Scientist: The target is acireductone dioxygenase from Pseudomonas aeruginosa.

Target sequence: MSSLTVYHENQPEQPLKLLTHAEDIASTLAEVGVRFERWEAAAPIAAGASQDEVIAAYAHEIERLKRERGYITVDVVSLNSDHPQKAELRAKFLDEHRHGEDEVRFFVAGRGLFVLHIEEHVYAVLCERNDLISVPAGTRHWFDMGEHPHFVAVRLFNNPEGWVAQFTGDDIASRFPLLED

Starting minibinder: GKPEYEIMLSAEDMSEEDREKAKKEIIEKLKEGKIKSREDVEKYLKEKYGVDASNSIILLIKLN

The predicted pose of the binder on its target:
Amino acid sequence: MSSLTVYHENQPEQPLKLLTHAEDIASTLAEVGVRFERWEAAAPIAAGASQDEVIAAYAHEIERLKRERGYITVDVVSLNSDHPQKAELRAKFLDEHRHGEDEVRFFVAGRGLFVLHIEEHVYAVLCERNDLISVPAGTRHWFDMGEHPHFVAVRLFNNPEGWVAQFTGDDIASRFPLLED
Amino acid sequence: GKPEYEIMLSAEDMSEEDREKAKKEIIEKLKEGKIKSREDVEKYLKEKYGVDASNSIILLIKLN
Repeated sequence: MSSLTVYHENQPEQPLKLLTHAEDIASTLAEVGVRFERWEAAAPIAAGASQDEVIAAYAHEIERLKRERGYITVDVVSLNSDHPQKAELRAKFLDEHRHGEDEVRFFVAGRGLFVLHIEEHVYAVLCERNDLISVPAGTRHWFDMGEHPHFVAVRLFNNPEGWVAQFTGDDIASRFPLLED
Repeated sequence: GKPEYEIMLSAEDMSEEDREKAKKEIIEKLKEGKIKSREDVEKYLKEKYGVDASNSIILLIKLN
């Protein structure tokens, strides 16, 4: 099940909140400008599935997002535990970074730990199939796919620079809990 | 110490040596303005290495 754990940035050992109901997760994230919704990821998609397969299966949802918010760039992050570069990818996604554009992620298979660093707080969101989460431009964040990745996420950005990430240089992610099996 | 830019490239069909070489070449072409987008990277990999990177993770990482 999806969850949200909230921490003060200096107290990774002491959660301030642990929320497991989607409505509570959504309202808490909305207070800091982050959209969280449960959509229906009805089409079966295996982790590791190709971008073409995923885009074809979720074309309706992608088109809806493009119309709602003017998203123009789409990609897919799809990994399973057999991926030969999984450790390198995990290490890079764990570094705190930001994008210059608004981003939305729609999880259509599996799960991942999506962590947002907003002001003095850290919002660790365990995202699963059906979860849609958006992140305003410039929000510091990282993503932990776990040691044995199993997920598919469709990402949309509001400009063609969605392939560009800027690392903050802060090692904060190393001080917070990782995604465990 | 860190480089100014880095490319994250997942490419199951490339040897580690070719992948590392391609990353360096892509950064050079980016600095020259010859690569400006993900699509330019895909085209380069197809033409130079015969690799279809349409399903790859490709990120340009800026380091400060």

All structures and outcomes here are computed predictions, not measurements.

What happens with binder mutations Asn55→Tyr and Lys62→Met?

Colleague: Loop residue Asn55 touches target Ser50 and hydrogen-bonds to Gln51's backbone. Lys62, on the binder's second strand, lies against target Val164 and Gln166, pairing backbones with Ala165 and Phe167. Predicted affinity falls. No reliable pose emerges, and neither mutation can be singled out.

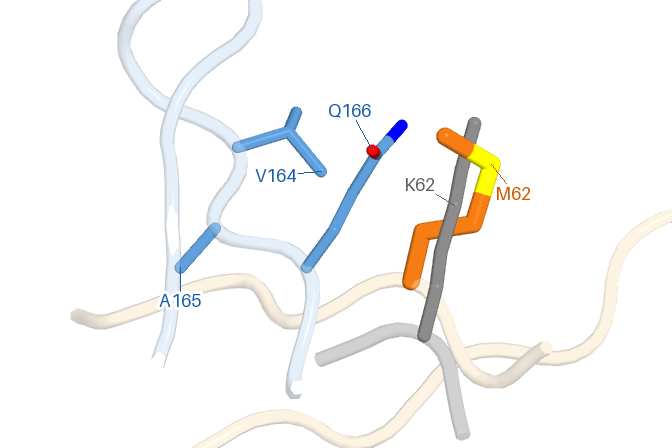
Lys62→Met, old side chain gray and new orange, beside target Val164, Ala165 and Gln166 in blue. Only one of the repeated predictions is pictured each time, with dashes for its possible hydrogen bonds; a bond that most other predictions lack is treated as absent in the text.

Scientist: What about Ser10→Tyr with Leu59→Gln?

Colleague: Ser10, in a loop, touches target Leu89; Leu59, on the second strand, meets target Phe93 and Trp163. The pair is predicted to be tolerated, but is not kept. Tyr10 hydrogen-bonds to target Glu88, and Gln59 to target Arg155 and Trp163's backbone. Losing binder Lys23's salt bridge to Glu88 may offset these gains.

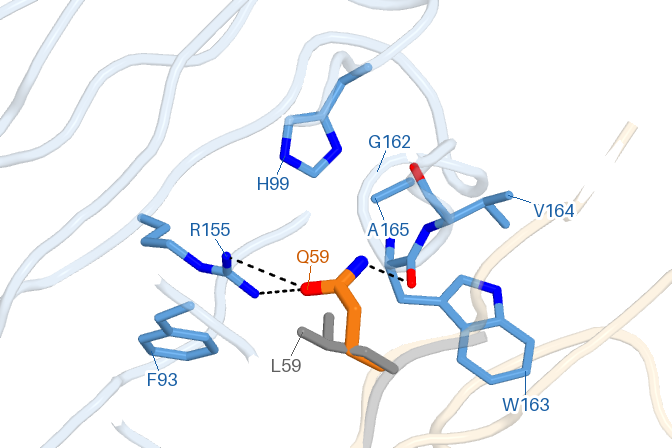
Leu59→Gln with target Phe93, Arg155, Trp163 and Ala165.

Scientist: And Ser37→Met?

Colleague: This loop serine only grazes target Trp163. The modelled interaction gets weaker, with no dependable pose to show why.

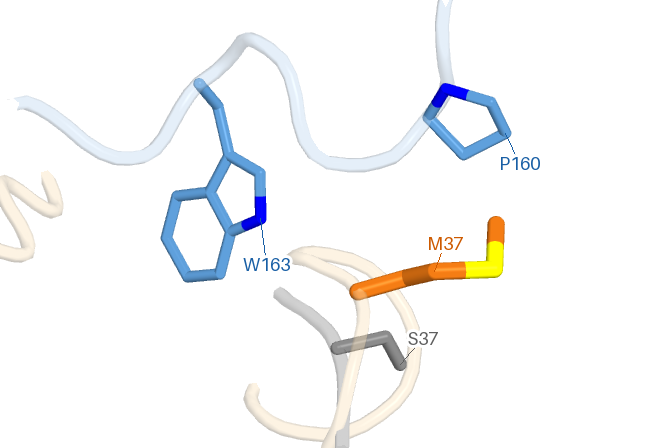
Ser37→Met near target Pro160 and Trp163.

Scientist: How does Ala11→Ser fare?

Colleague: Ala11's loop backbone hydrogen-bonds to target Gln85. Computed binding holds steady, and the starting design remains the reference. Serine keeps that bond, probably because a similarly small side chain leaves the backbone in place.

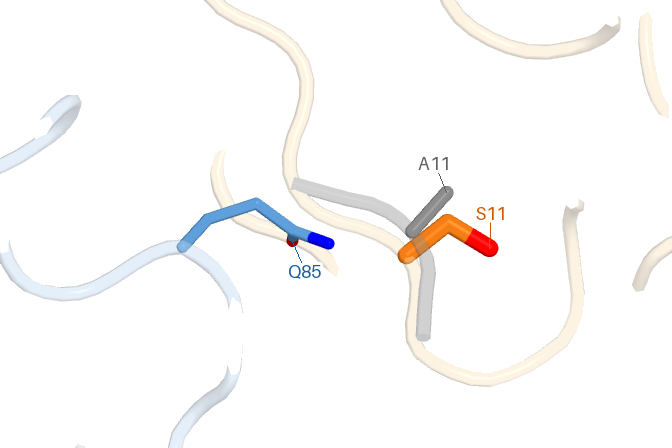
Ala11→Ser beside target Gln85.

Scientist: Suppose Ala11→Lys comes with Leu60→Phe?

Colleague: Ala11 bonds to target Gln85, while Leu60, on the second strand, pairs backbones with target Trp163 and Ala165 and rests against Trp163 and Val164. Predicted affinity falls sharply. The binder has no convincing placement; either larger side chain might disturb those backbone bonds.

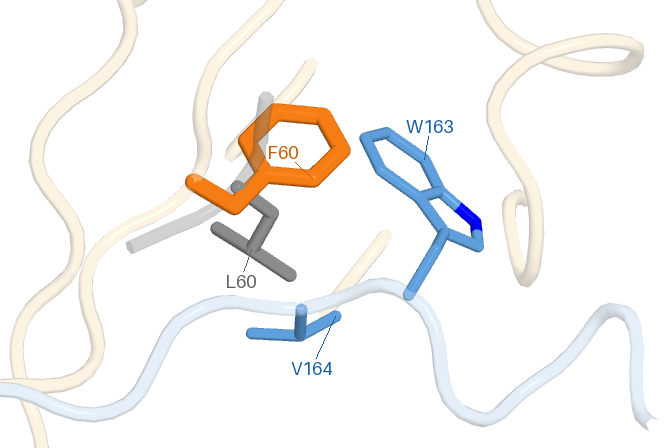
Leu60→Phe beside target Trp163 and Val164.

Scientist: What does Glu12→Pro do?

Colleague: Glu12 sits in a loop against target His83 and Pro84. Computed binding goes up, making this design the reference. Pro12 keeps the Pro84 contact, and the backbones of binder Leu9 and Ser54 gain hydrogen bonds to target Gln85 and Gln51 respectively, though binder Arg19 loses its salt bridge to target Glu88. Proline restricts backbone motion, which may help the loop in this particular sequence.

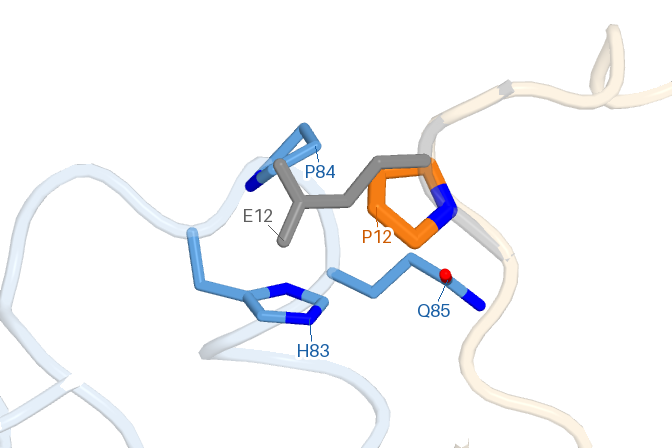
Glu12→Pro with target His83, Pro84 and Gln85.

Scientist: And Arg38→Lys together with Leu59→Met?

Colleague: Arg38, on the second helix, leans on target Trp163, while Leu59 touches that ring and target Phe93. The modelled interaction gets stronger, and both mutations join the reference. Lys38 retains Trp163 and adds a salt bridge to target Asp75; Met59 shifts to target Ala165. The new charge pair is a plausible reason, but the two contributions cannot be separated.

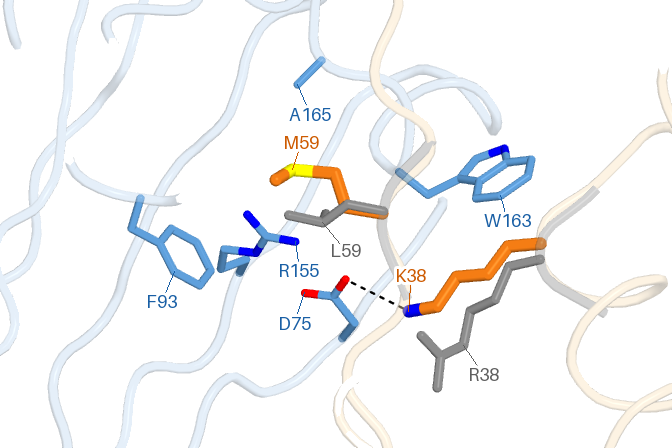
Arg38→Lys and Leu59→Met with target Asp75, Phe93, Trp163 and Ala165.

Scientist: What comes of Met59→Asp?

Colleague: Met59 rests on target Ala165, and this replacement is predicted to be severely damaging. Asp59 forms a salt bridge with target Arg155 but also approaches target Asp75. Repulsion, plus the cost of taking a charge out of water, probably outweighs the bridge. Methionine stays.

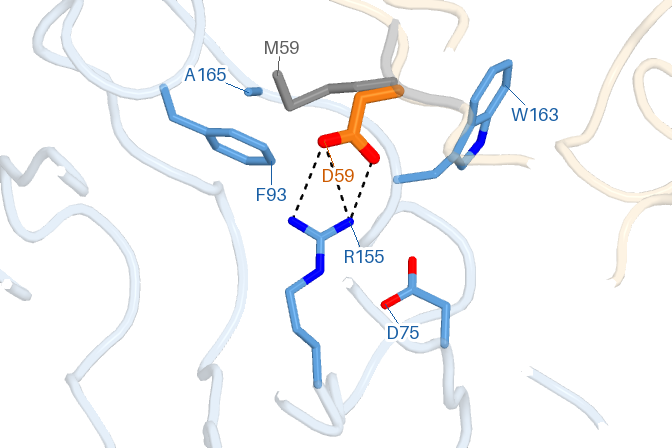
Met59→Asp with target Asp75, Arg155 and Ala165.

Scientist: How about Asn55→Leu?

Colleague: In this reference, Asn55 just brushes target Ser50. Computed binding goes down. Leucine settles against Ser50, but binder Ala11 loses its bond to target Gln85, and Pro12 leaves target His83 and Pro84. The local gain may come at that distant loop's expense.

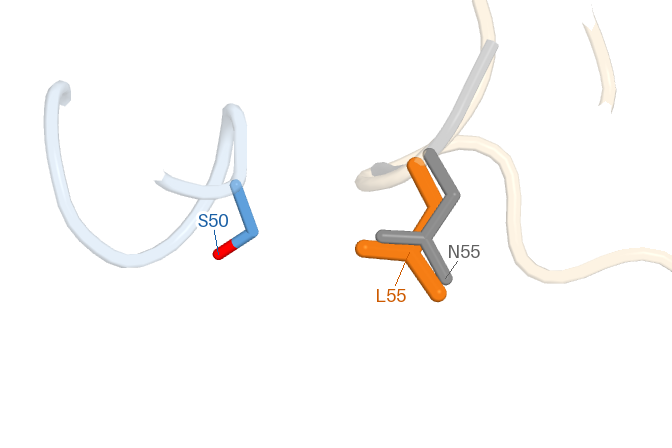
Asn55→Leu beside target Ser50.

Scientist: And Ala11→Tyr?

Colleague: Ala11 still makes its backbone bond to target Gln85. Predicted affinity probably falls, so alanine stays. The bond survives, but binder Ser10 loses a hydrogen bond to target His83, and Pro12 loses target His83 and Pro84. Given serine's tolerance at position 11, bulk may be displacing the loop.

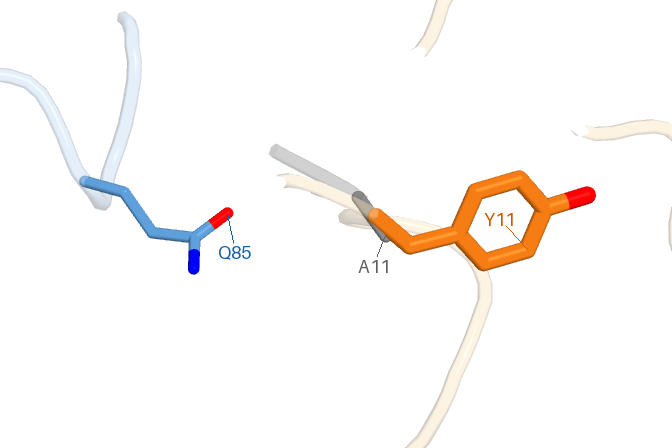
Ala11→Tyr beside target Gln85.

Scientist: What happens with Lys62→Val?

Colleague: Lys62 touches target Val164 and Gln166, and its backbone bonds to target Ala165, Gln166 and Phe167. The mutation is predicted to be advantageous and enters the reference. Val62 still pairs with Ala165 and Phe167 and touches Gln166. Binder Ile57, Met59 and Ile61 gain contacts with target Leu89, Phe93 and Lys92 respectively. Valine favors strand conformations, so it may seat the whole segment better.

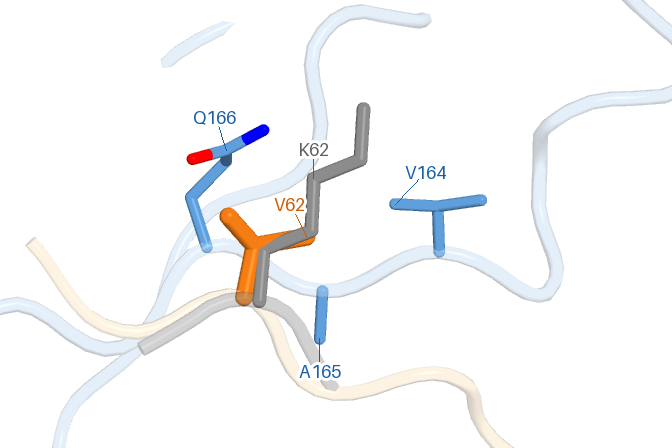
Lys62→Val with target Val164, Ala165 and Gln166.

Scientist: And Met59→Ile?

Colleague: Met59 now reaches both target Phe93 and Ala165. The modelled interaction gets much weaker. Isoleucine keeps only Phe93, and binder Ile57 loses target Leu89 and Phe93. Unlike leucine, glutamine and methionine, isoleucine branches right beside the backbone, a shape that may fit poorly here despite being hydrophobic.

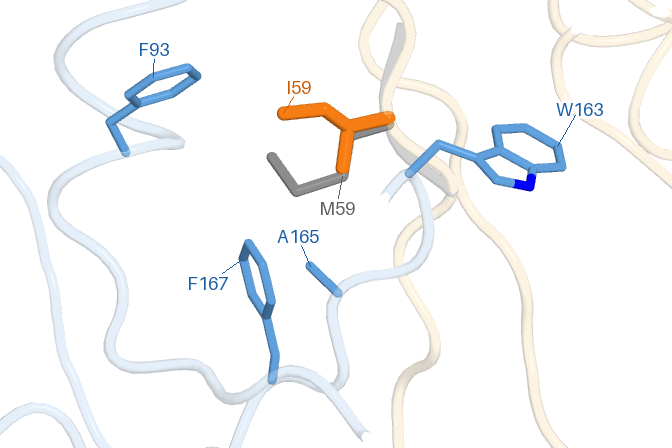
Met59→Ile with target Phe93, Trp163, Ala165 and Phe167.

Scientist: What about Lys38→Tyr plus Ile61→Val?

Colleague: Lys38 bridges to target Asp75 and touches Trp163; Ile61, on the second strand, meets target Lys92 and Phe167. Computed binding goes down steeply, leaving no trustworthy pose. Tyrosine cannot supply the positive charge and valine has less reach, so either or both could be responsible.

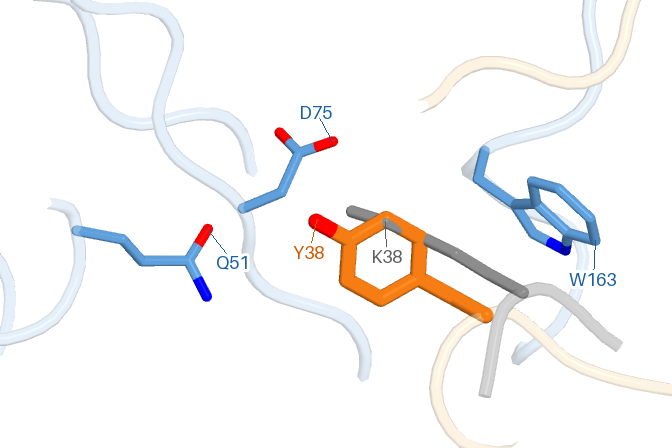
Lys38→Tyr with target Gln51, Asp75 and Trp163.

Scientist: How does Val62→Glu fare?

Colleague: Val62 pairs with the backbone of target Ala165 and Phe167 and touches Gln166. The change is predicted to be harmful. Glutamate gains contact with target Val164 and a hydrogen bond to Gln166, but the Phe167 pairing disappears and binder Met59 leaves target Phe93. Intact strand pairing seems to matter more than the added contacts.

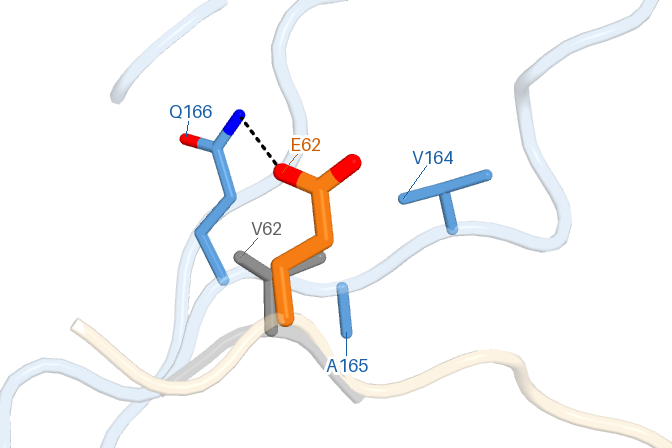
Val62→Glu with target Val164, Ala165 and Gln166.

Scientist: What does the reversal Pro12→Glu do?

Colleague: Pro12 lies against target His83 and Pro84. Reverting is predicted to be harmless, though the reference keeps proline. Glu12 holds both contacts; binder Arg19 regains its bridge to target Glu88, while Leu9 loses its bond to target Gln85. Proline's earlier advantage apparently depends on the surrounding sequence.

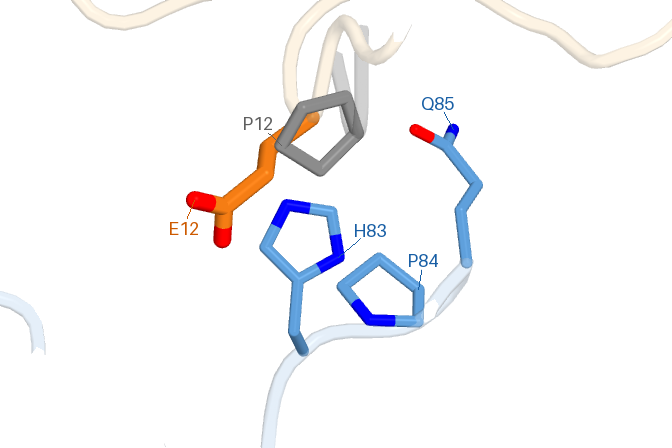
Pro12→Glu with target His83, Pro84 and Gln85.

Scientist: And Ser10→Ala combined with Pro12→Glu?

Colleague: Ser10 touches target Leu89, and Pro12 meets target His83 and Pro84. Predicted affinity falls. Those contacts persist, but binder Leu9 again loses its bond, and binder Asp52 approaches the like-charged target Asp52. Since Pro12→Glu alone changes little, Ser10→Ala is implicated, at least in this pairing. A hydroxyl, shared by serine and tyrosine, may help, though the contacts do not establish that.

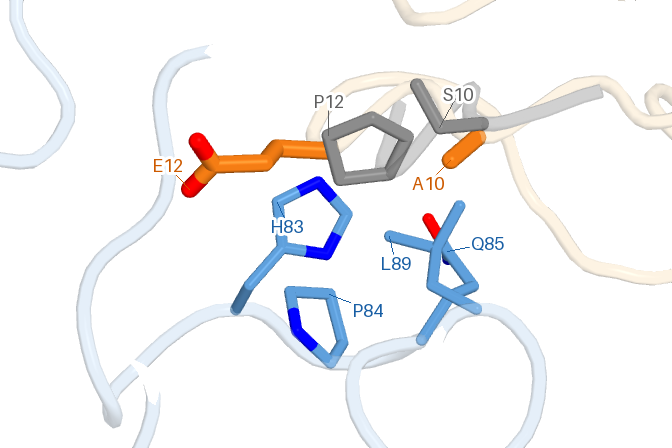
Ser10→Ala and Pro12→Glu with target His83, Pro84, Gln85 and Leu89.

Scientist: Which design is best overall?

Colleague: The one carrying Glu12→Pro, Arg38→Lys, Leu59→Met and Lys62→Val. Its modelled interaction is far stronger than the starting design's, and its interface is predicted with moderate confidence.

Final sequence: GKPEYEIMLSAPDMSEEDREKAKKEIIEKLKEGKIKSKEDVEKYLKEKYGVDASNSIIMLIVLN

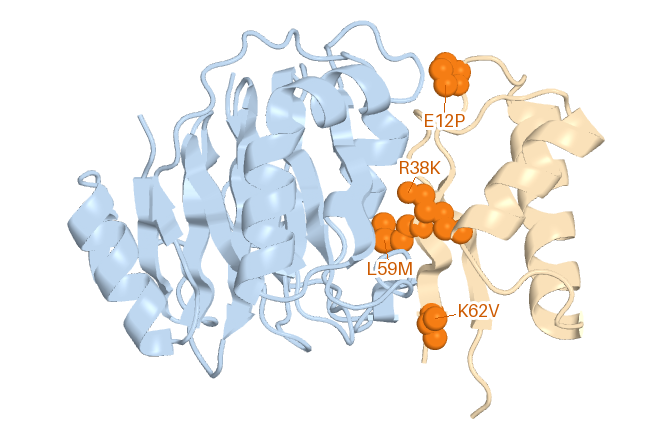
The final complex, with the target pale blue, the binder pale orange and the mutated side chains as orange spheres.

Scientist: What does this target want from a binder?

Colleague: The predictions favor a strand whose positions 60 and 62 pair with the backbone of target Trp163, Ala165 and Phe167, with valine preferred over lysine or glutamate at 62. Hydrophobic side chains support it: binder Met8, Ile57 and Met59 cover target Phe93, while binder Val41, Ile58 and Leu60 surround target Trp163. Lysine at 38, reaching target Asp75, is favored together with flexible methionine at 59. Binder Glu6 and Lys23 add salt bridges to target Lys92 and Glu88.

Along target His83 to Gln85, the predictions favor a binder loop with serine at 10, a small residue at 11, and proline or, in the final sequence, glutamate at 12. They disfavor aspartate or isoleucine at 59, leucine at 55, probably bulk at 11, and new contacts that come at the cost of the strand pairing or the loop's fit.